# Mutations in a minibinder against arsenate reductase

The starting design is a 64-residue minibinder that lays its first two helices against a helix and a nearby loop of arsenate reductase from Rhodanobacteraceae. All structures and binding outcomes here are in silico predictions from a model, not measurements.

Target sequence: MAEAAVLYGLAGTDACRKACAWLDRFGHAYRFVDTQRERPAPEALKAWAQAAGGWDALADRSGRAWKGLLPQRRNPESDPEWTLLIREHPGVLRQPLAVLADGTLLLGFTGGQYEKRFGKGRATA

Starting design: QTDLEAAVQAAFKTAYSLLDKGKPSPKNVRRIQTKIAFLEGQGAPSDRLAIEKLKRRFKNAINQ

In silico complex, binder last:
């Protein structure tokens, strides 16, 4: 039995709202975890960094959260520095971060990306 | 060990590793400065003496 996808991100962001609305519209089961209320564990973040090909793939350096960091926080060079940074400032994470049942990660939201991975199935009533 | 303690230990380790190589290159000066700034902003009061020791070691290294 395939498990539902889990989406991580800040609930109030446009990308997270669009991803959830898309999944609802096309009838895909998922759970959303608000990273402000429930910070991902350091071990989960490390696993996601490995799956994505490195910490740089997880970070949204173009976003407001990154640009608002103090300069000395913008050069993490170790797993503990990265996990601390993301847990303190979850907006740094590219979001929504979708963890699929097979361990695949989707970073951010576009309708095309989600269509390729989830399919449109049937629009639910 | 908390997330912060682990990050503080990693920052000290990186800074001392760079200083143990001798006079730091300009790039490594910037990296060490960044770690010291991180430690000053995030370290506990109990880290104060260790941070000052690192800063003194750094000052001596750049004056070689």
């Amino acid at each position: 039995m395939a498990e539902a996808a889990v989406l991580y991100g800040l609930a109030g962001t446009d990308a997270c709202r669009k991803a959830c609305a898309w999944l609802d519209r096309f009838g895909h089961a998922y759970r959303f975890v608000d990273t402000q209320r429930e910070r991902p564990a350091p071990e989960a973040l490390k696993a996601w960094a490995q799956a994505a090909g490195g910490w740089d793939a997880l970070a949204d350096r173009s976003g407001r959260a990154w640009k608002g960091l103090l300069p000395q926080r913008r050069n993490p060079e170790s797993d503990p520095e990265w996990t601390l940074l993301i847990r303190e400032h979850p907006g740094v994470l590219r979001q929504p971060l979708a963890v699929l049942a097979d361990g695949t990660l989707l970073l951010g939201f576009t309708g095309g990306q989600y269509e390729k991975r989830f399919g449109k199935g049937r629009a639910t009533a | 060990q908390t997330d912060l303690e682990a990050a503080v230990q990693a920052a000290f380790k990186t800074a001392y590793s760079l200083l143990d190589k001798g006079k730091p290159s300009p790039k490594n000066v910037r990296r060490i400065q960044t770690k010291i700034a991180f430690l000053e902003g995030q370290g506990a009061p109990s880290d104060r003496l260790a941070i000052e020791k690192l800063k003194r070691r750094f000052k001596n290294a750049i004056n070689q």

On binder helix 1, Asp3 forms a salt bridge with target Arg87. Ala6, Ala7 and Ala10 surround target Pro80, and Ala7 also meets Glu81 and Leu84. On helix 2, Arg31 pairs with target Glu77, while Lys35 pairs with Glu77 and Glu81 and hydrogen-bonds to the Asn75 backbone. Binder Thr34 and Ala37 rest against target Gln72, and Phe38 against Arg73 and Leu84. All mutations are in the binder, and each variant is made from and compared with the running best, initially this design.

1. Asp3Arg/Leu4Tyr is computed to be strongly unfavorable. Tyr4 lies against target Leu84, which Leu4 only grazes, but Arg3 replaces the salt bridge to target Arg87 with two neighboring positive charges. Repulsion plausibly outweighs the added packing, although the two mutations are not separated.

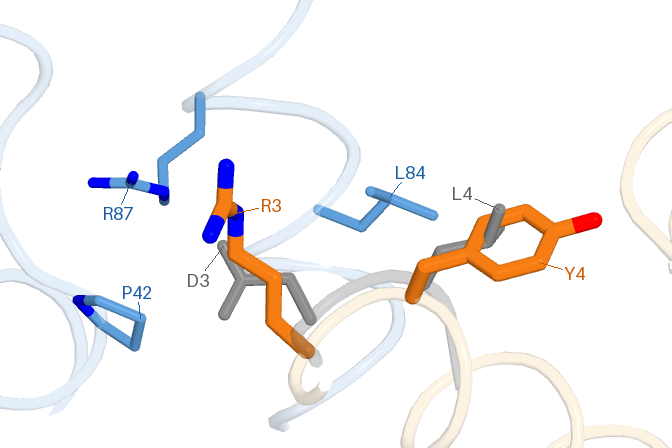
Asp3Arg/Leu4Tyr near target Pro42, Leu84 and Arg87, with old side chains in gray, new ones in orange and target residues in blue. These views use one predicted model apiece and draw its polar contacts as dashes; the text counts only contacts that most of the models share.

2. Val29Ile leaves predicted binding about the same. Neither side chain at this helix 2 position keeps a steady contact with the target, so the extra methyl group probably has little to act on. The starting design remains the running best.

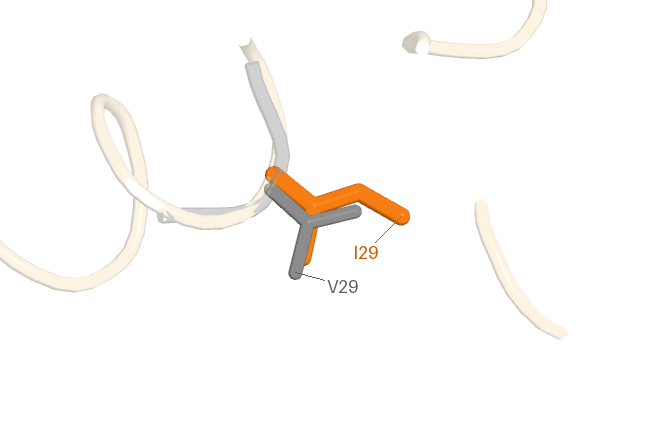
Val29Ile, with no target residue close enough to be drawn.

3. Thr34Gln/Lys35Tyr is predicted to diminish binding sharply. The model cannot place this variant reliably, so its contacts are unknown. Tyrosine lacks the charge with which Lys35 engages target Glu77 and Glu81, a likely cost, though replacing Thr34 beside target Gln72 may also matter.

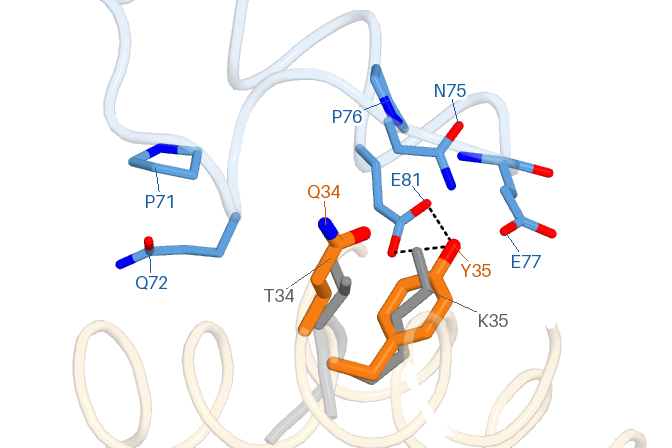
Thr34Gln/Lys35Tyr with target Gln72, Asn75, Glu77 and Glu81.

4. For Ala7Pro/Gln42Leu, the predicted effect is large and negative. Pro7 keeps alanine's contacts with target Pro80, Glu81 and Leu84. Leu42 packs against target Arg73, which Gln42 only brushes, and binder Phe38 trades Leu84 for Glu81. These contacts do not explain the loss. Proline lacks a backbone NH and may distort helix 1, but its effect is not isolated.

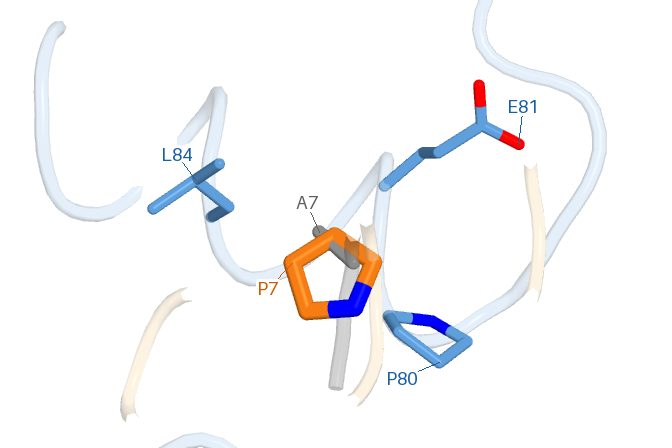
Ala7Pro with target Pro80, Glu81 and Leu84.

5. Leu4Ala/Ala7Met is computed to be highly unfavorable, and no dependable binding arrangement emerges. Leu4 has only marginal contact with target Leu84 to lose, whereas Ala7 sits against three target residues. Crowding by the longer methionine is therefore a reasonable, unconfirmed explanation.

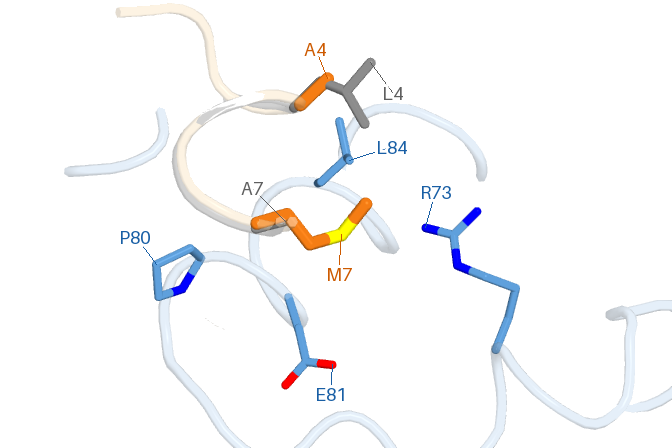
Leu4Ala/Ala7Met with target Arg73, Pro80, Glu81 and Leu84.

6. Asp3Ser/Lys35Glu is predicted to diminish binding greatly, and its placement is uncertain. Serine removes the charge that pairs with target Arg87, while glutamate puts a negative charge where Lys35 faces target Glu77 and Glu81. Either change could account for the loss.

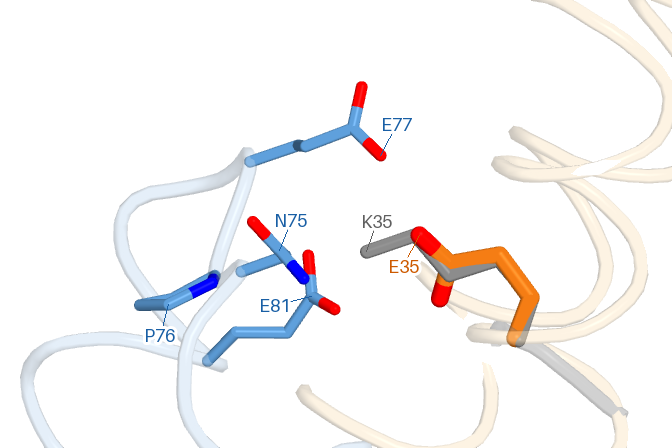
Lys35Glu, laid onto the earlier design's pose, with target Asn75, Pro76, Glu77 and Glu81.

7. Leu4Arg is predicted to boost binding. Where leucine skims target Leu84, arginine reaches Glu88 and forms a salt bridge. A long, charged side chain may suit this polar edge better than an underused hydrophobic one, though how much the bridge itself contributes is unclear. This variant becomes the running best.

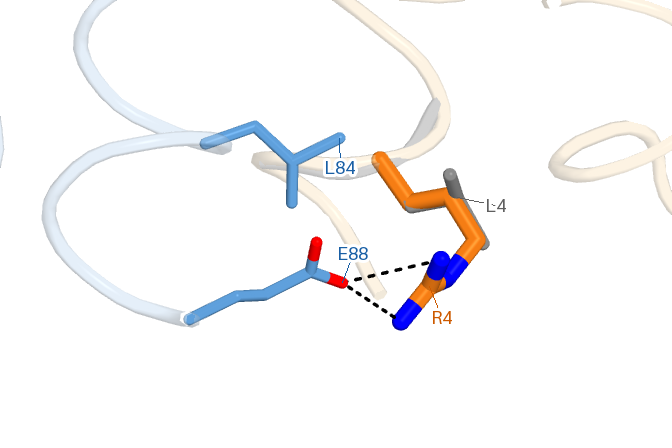
Leu4Arg with target Leu84 and Glu88.

8. Lys35Arg is computed to be roughly neutral. Arginine preserves the hydrogen bond to the target's Asn75 backbone and both salt bridges, to Glu77 and Glu81, while binder Arg31 gains some packing on Glu77. Either positive side chain appears to serve, and Lys35 is retained.

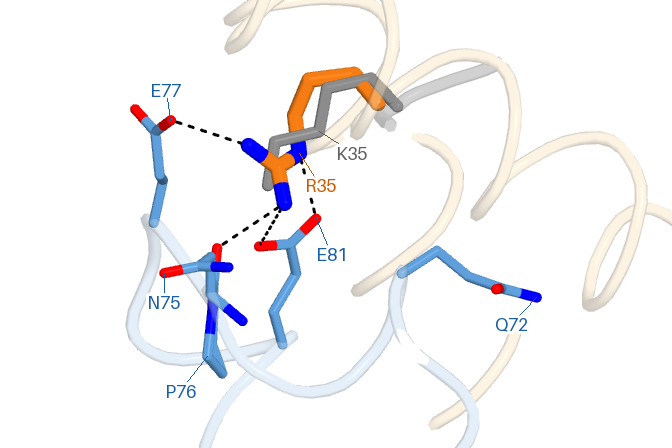
Lys35Arg with target Asn75, Glu77 and Glu81.

9. The predicted effect of Gly41Leu/Gln42Leu is positive. Gly41 has no lasting target contact, whereas Leu41 packs against Leu70, Gln72 and Arg73, and Leu42 also settles against Arg73. Binder Phe38 gains target Glu81, while Thr34 and Ala37 lose Gln72. The leucines probably help by covering target Leu70 and the nonpolar stems of the two polar residues. Both are carried forward, with their separate shares unknown. The success of this pair also points toward proline as the problem in variant 4.

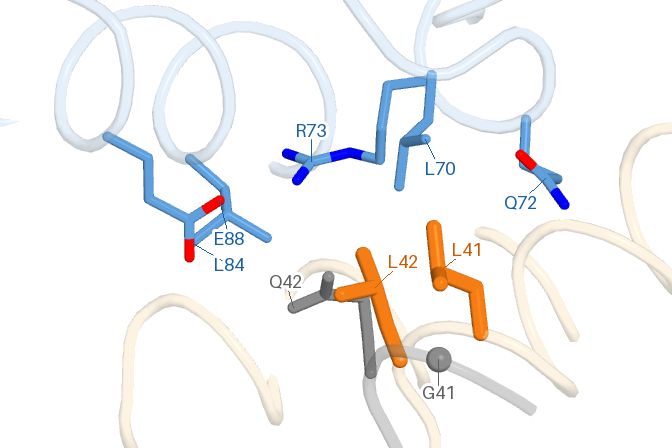
Gly41Leu/Gln42Leu with target Leu70, Gln72, Arg73, Leu84 and Glu88.

10. Asp3Arg/Arg4Ile has a strongly negative predicted effect, with no reliable docked structure. It removes the binder's partners for both target Arg87 and Glu88, and again brings a positive charge to the position facing Arg87. Every variant lacking Asp3 has fared badly, although each carries a second mutation.

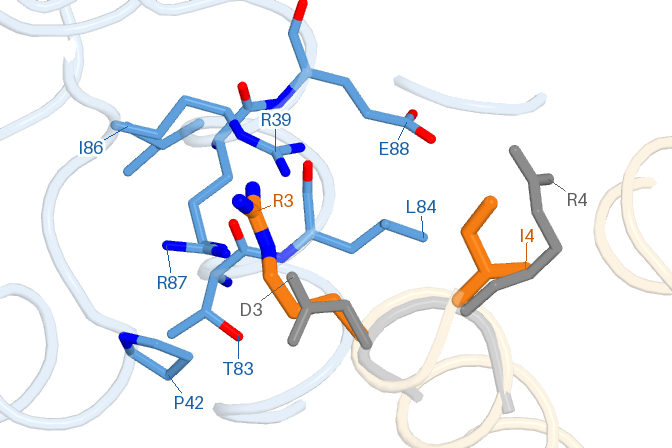
Asp3Arg/Arg4Ile, laid onto the earlier design's pose, with target Leu84, Arg87 and Glu88.

11. Lys35Arg, now alongside the two leucines, makes little difference to predicted binding. Arg35 keeps the hydrogen bond to target Asn75 and the salt bridge to Glu81, and still touches Glu77 without pairing with it. That second bridge seems dispensable. The running best keeps Lys35.

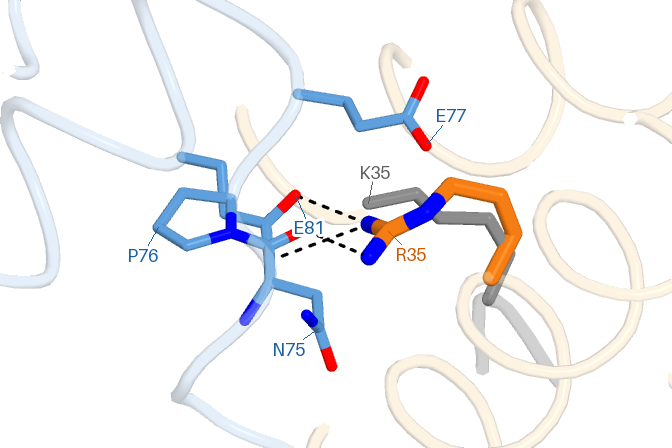
Lys35Arg with target Asn75, Pro76, Glu77 and Glu81.

12. Ala7Val is computed to be very unfavorable. Valine touches the same target residues as alanine, Pro80, Glu81 and Leu84, but binder Leu42 on the other helix loses its packing against Arg73. This single mutation suggests that position 7 has little spare room and that added bulk shifts the binder, consistent with the proline and methionine variants.

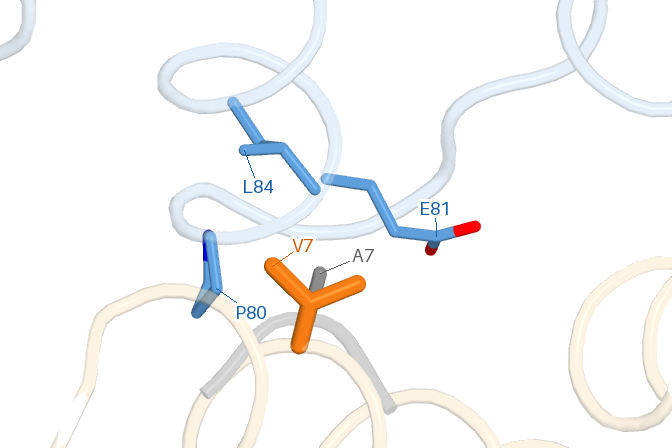
Ala7Val with target Pro80, Glu81 and Leu84.

13. Leu42Asn is predicted to diminish binding substantially. Asparagine makes only glancing contact with target Arg73 and Leu84, and binder Phe38 loses Glu81, though Ala37 regains Gln72. Leucine thus matters in this background, probably because it covers the stem of Arg73 better than a polar amide does.

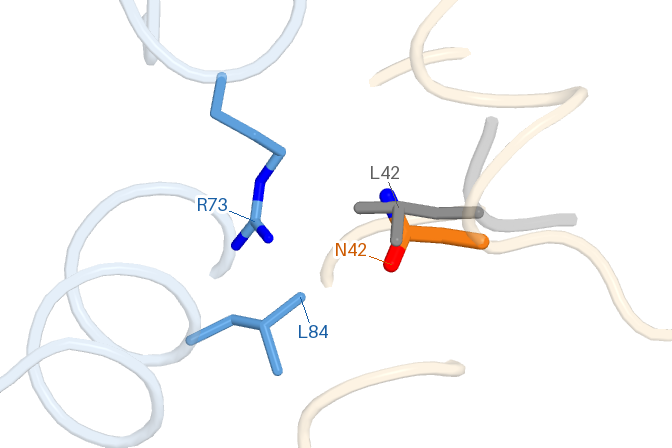
Leu42Asn with target Arg73 and Leu84.

14. For Thr34Gln/Phe38His, the predicted effect is strongly negative. Gln34 packs against target Asn75, which Thr34 scarcely reaches. However, His38 keeps only Glu81 of phenylalanine's two partners, losing Arg73, and binder Leu41 loses Gln72. The smaller, more polar ring may weaken this packed cluster, but Gln34, also present in variant 3, cannot be ruled out.

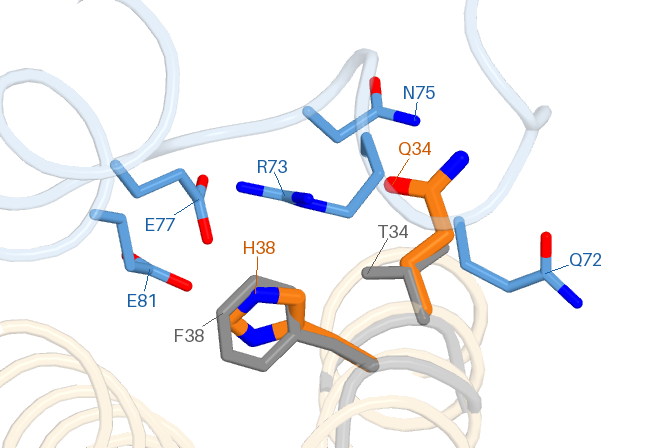
Thr34Gln/Phe38His with target Gln72, Arg73, Asn75 and Glu81.

15. Ala6Val/Thr34Asn is computed to be favorable. Val6 keeps the contact with target Pro80 and offers more nonpolar surface, while Asn34 turns a faint contact with target Asn75 into packing. Binder Ala37 regains Gln72, and Lys35 gives up its bridge to Glu77. A closer fit at either site could explain the gain, and both mutations enter the running best.

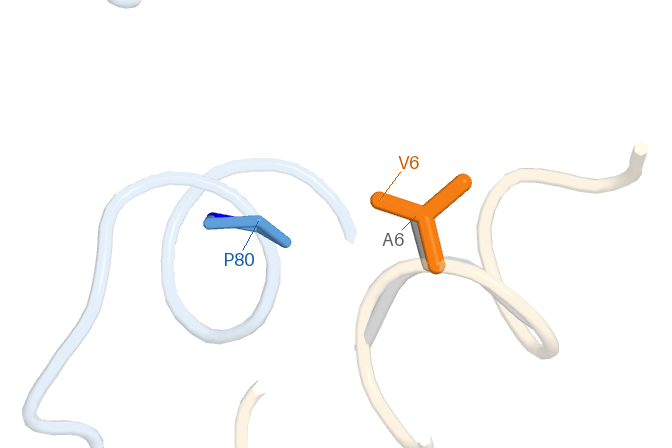
Ala6Val with target Pro80.

16. Arg4Glu/Ala37Ser leaves predicted binding essentially unchanged. Glu4 packs against target Leu84 but faces Glu88 with a like charge, and Ser37 retains little of alanine's contact with target Gln72. The contacts do not explain this tolerance, which suggests that the Arg4 salt bridge is not essential. Neither mutation is kept.

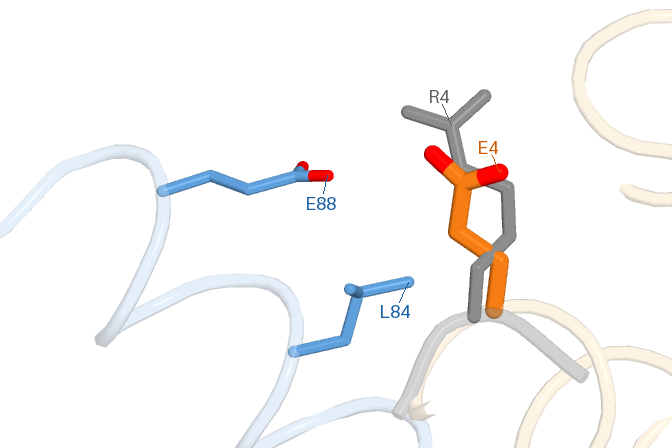
Arg4Glu with target Leu84 and Glu88.

The overall best is variant 15, which differs from the start by Leu4Arg/Ala6Val/Thr34Asn/Gly41Leu/Gln42Leu. It is predicted to bind far better than the starting design, and its interface is modelled with confidence.

Final design: QTDREVAVQAAFKTAYSLLDKGKPSPKNVRRIQNKIAFLELLGAPSDRLAIEKLKRRFKNAINQ

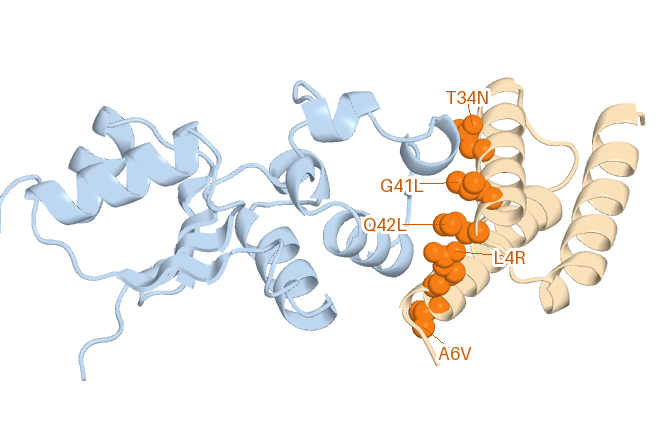
The whole final complex, with the target in pale blue, the binder in pale orange and side chains that differ from the start as orange spheres.

For this target, the predictions favor close nonpolar packing bordered by complementary charges. On binder helix 1, they favor a small alanine at position 7 against target Pro80, Glu81 and Leu84, flanked by Ala10 and by Val6, where more bulk is accepted. On helix 2, they favor hydrophobic Phe38, Leu41 and Leu42 around target Arg73, with Leu41 extending to Leu70 and Gln72. Asparagine at position 34 fits beside target Asn75, though its benefit is not separated from that of Val6.

Among the charges, the predictions favor an acidic residue at binder position 3 facing target Arg87, and lysine or arginine at position 35 facing Glu81 and the Asn75 backbone. Binder Arg31 pairs with target Glu77 but is untested. Position 4 does better with arginine than leucine, yet appears to tolerate glutamate. The clearest changes to avoid are added bulk at position 7 and a short polar residue at 42. On the weaker evidence of paired mutations, the predictions also disfavor removing or reversing the charge at 3 or 35, proline at 7, glutamine at 34 and histidine at 38.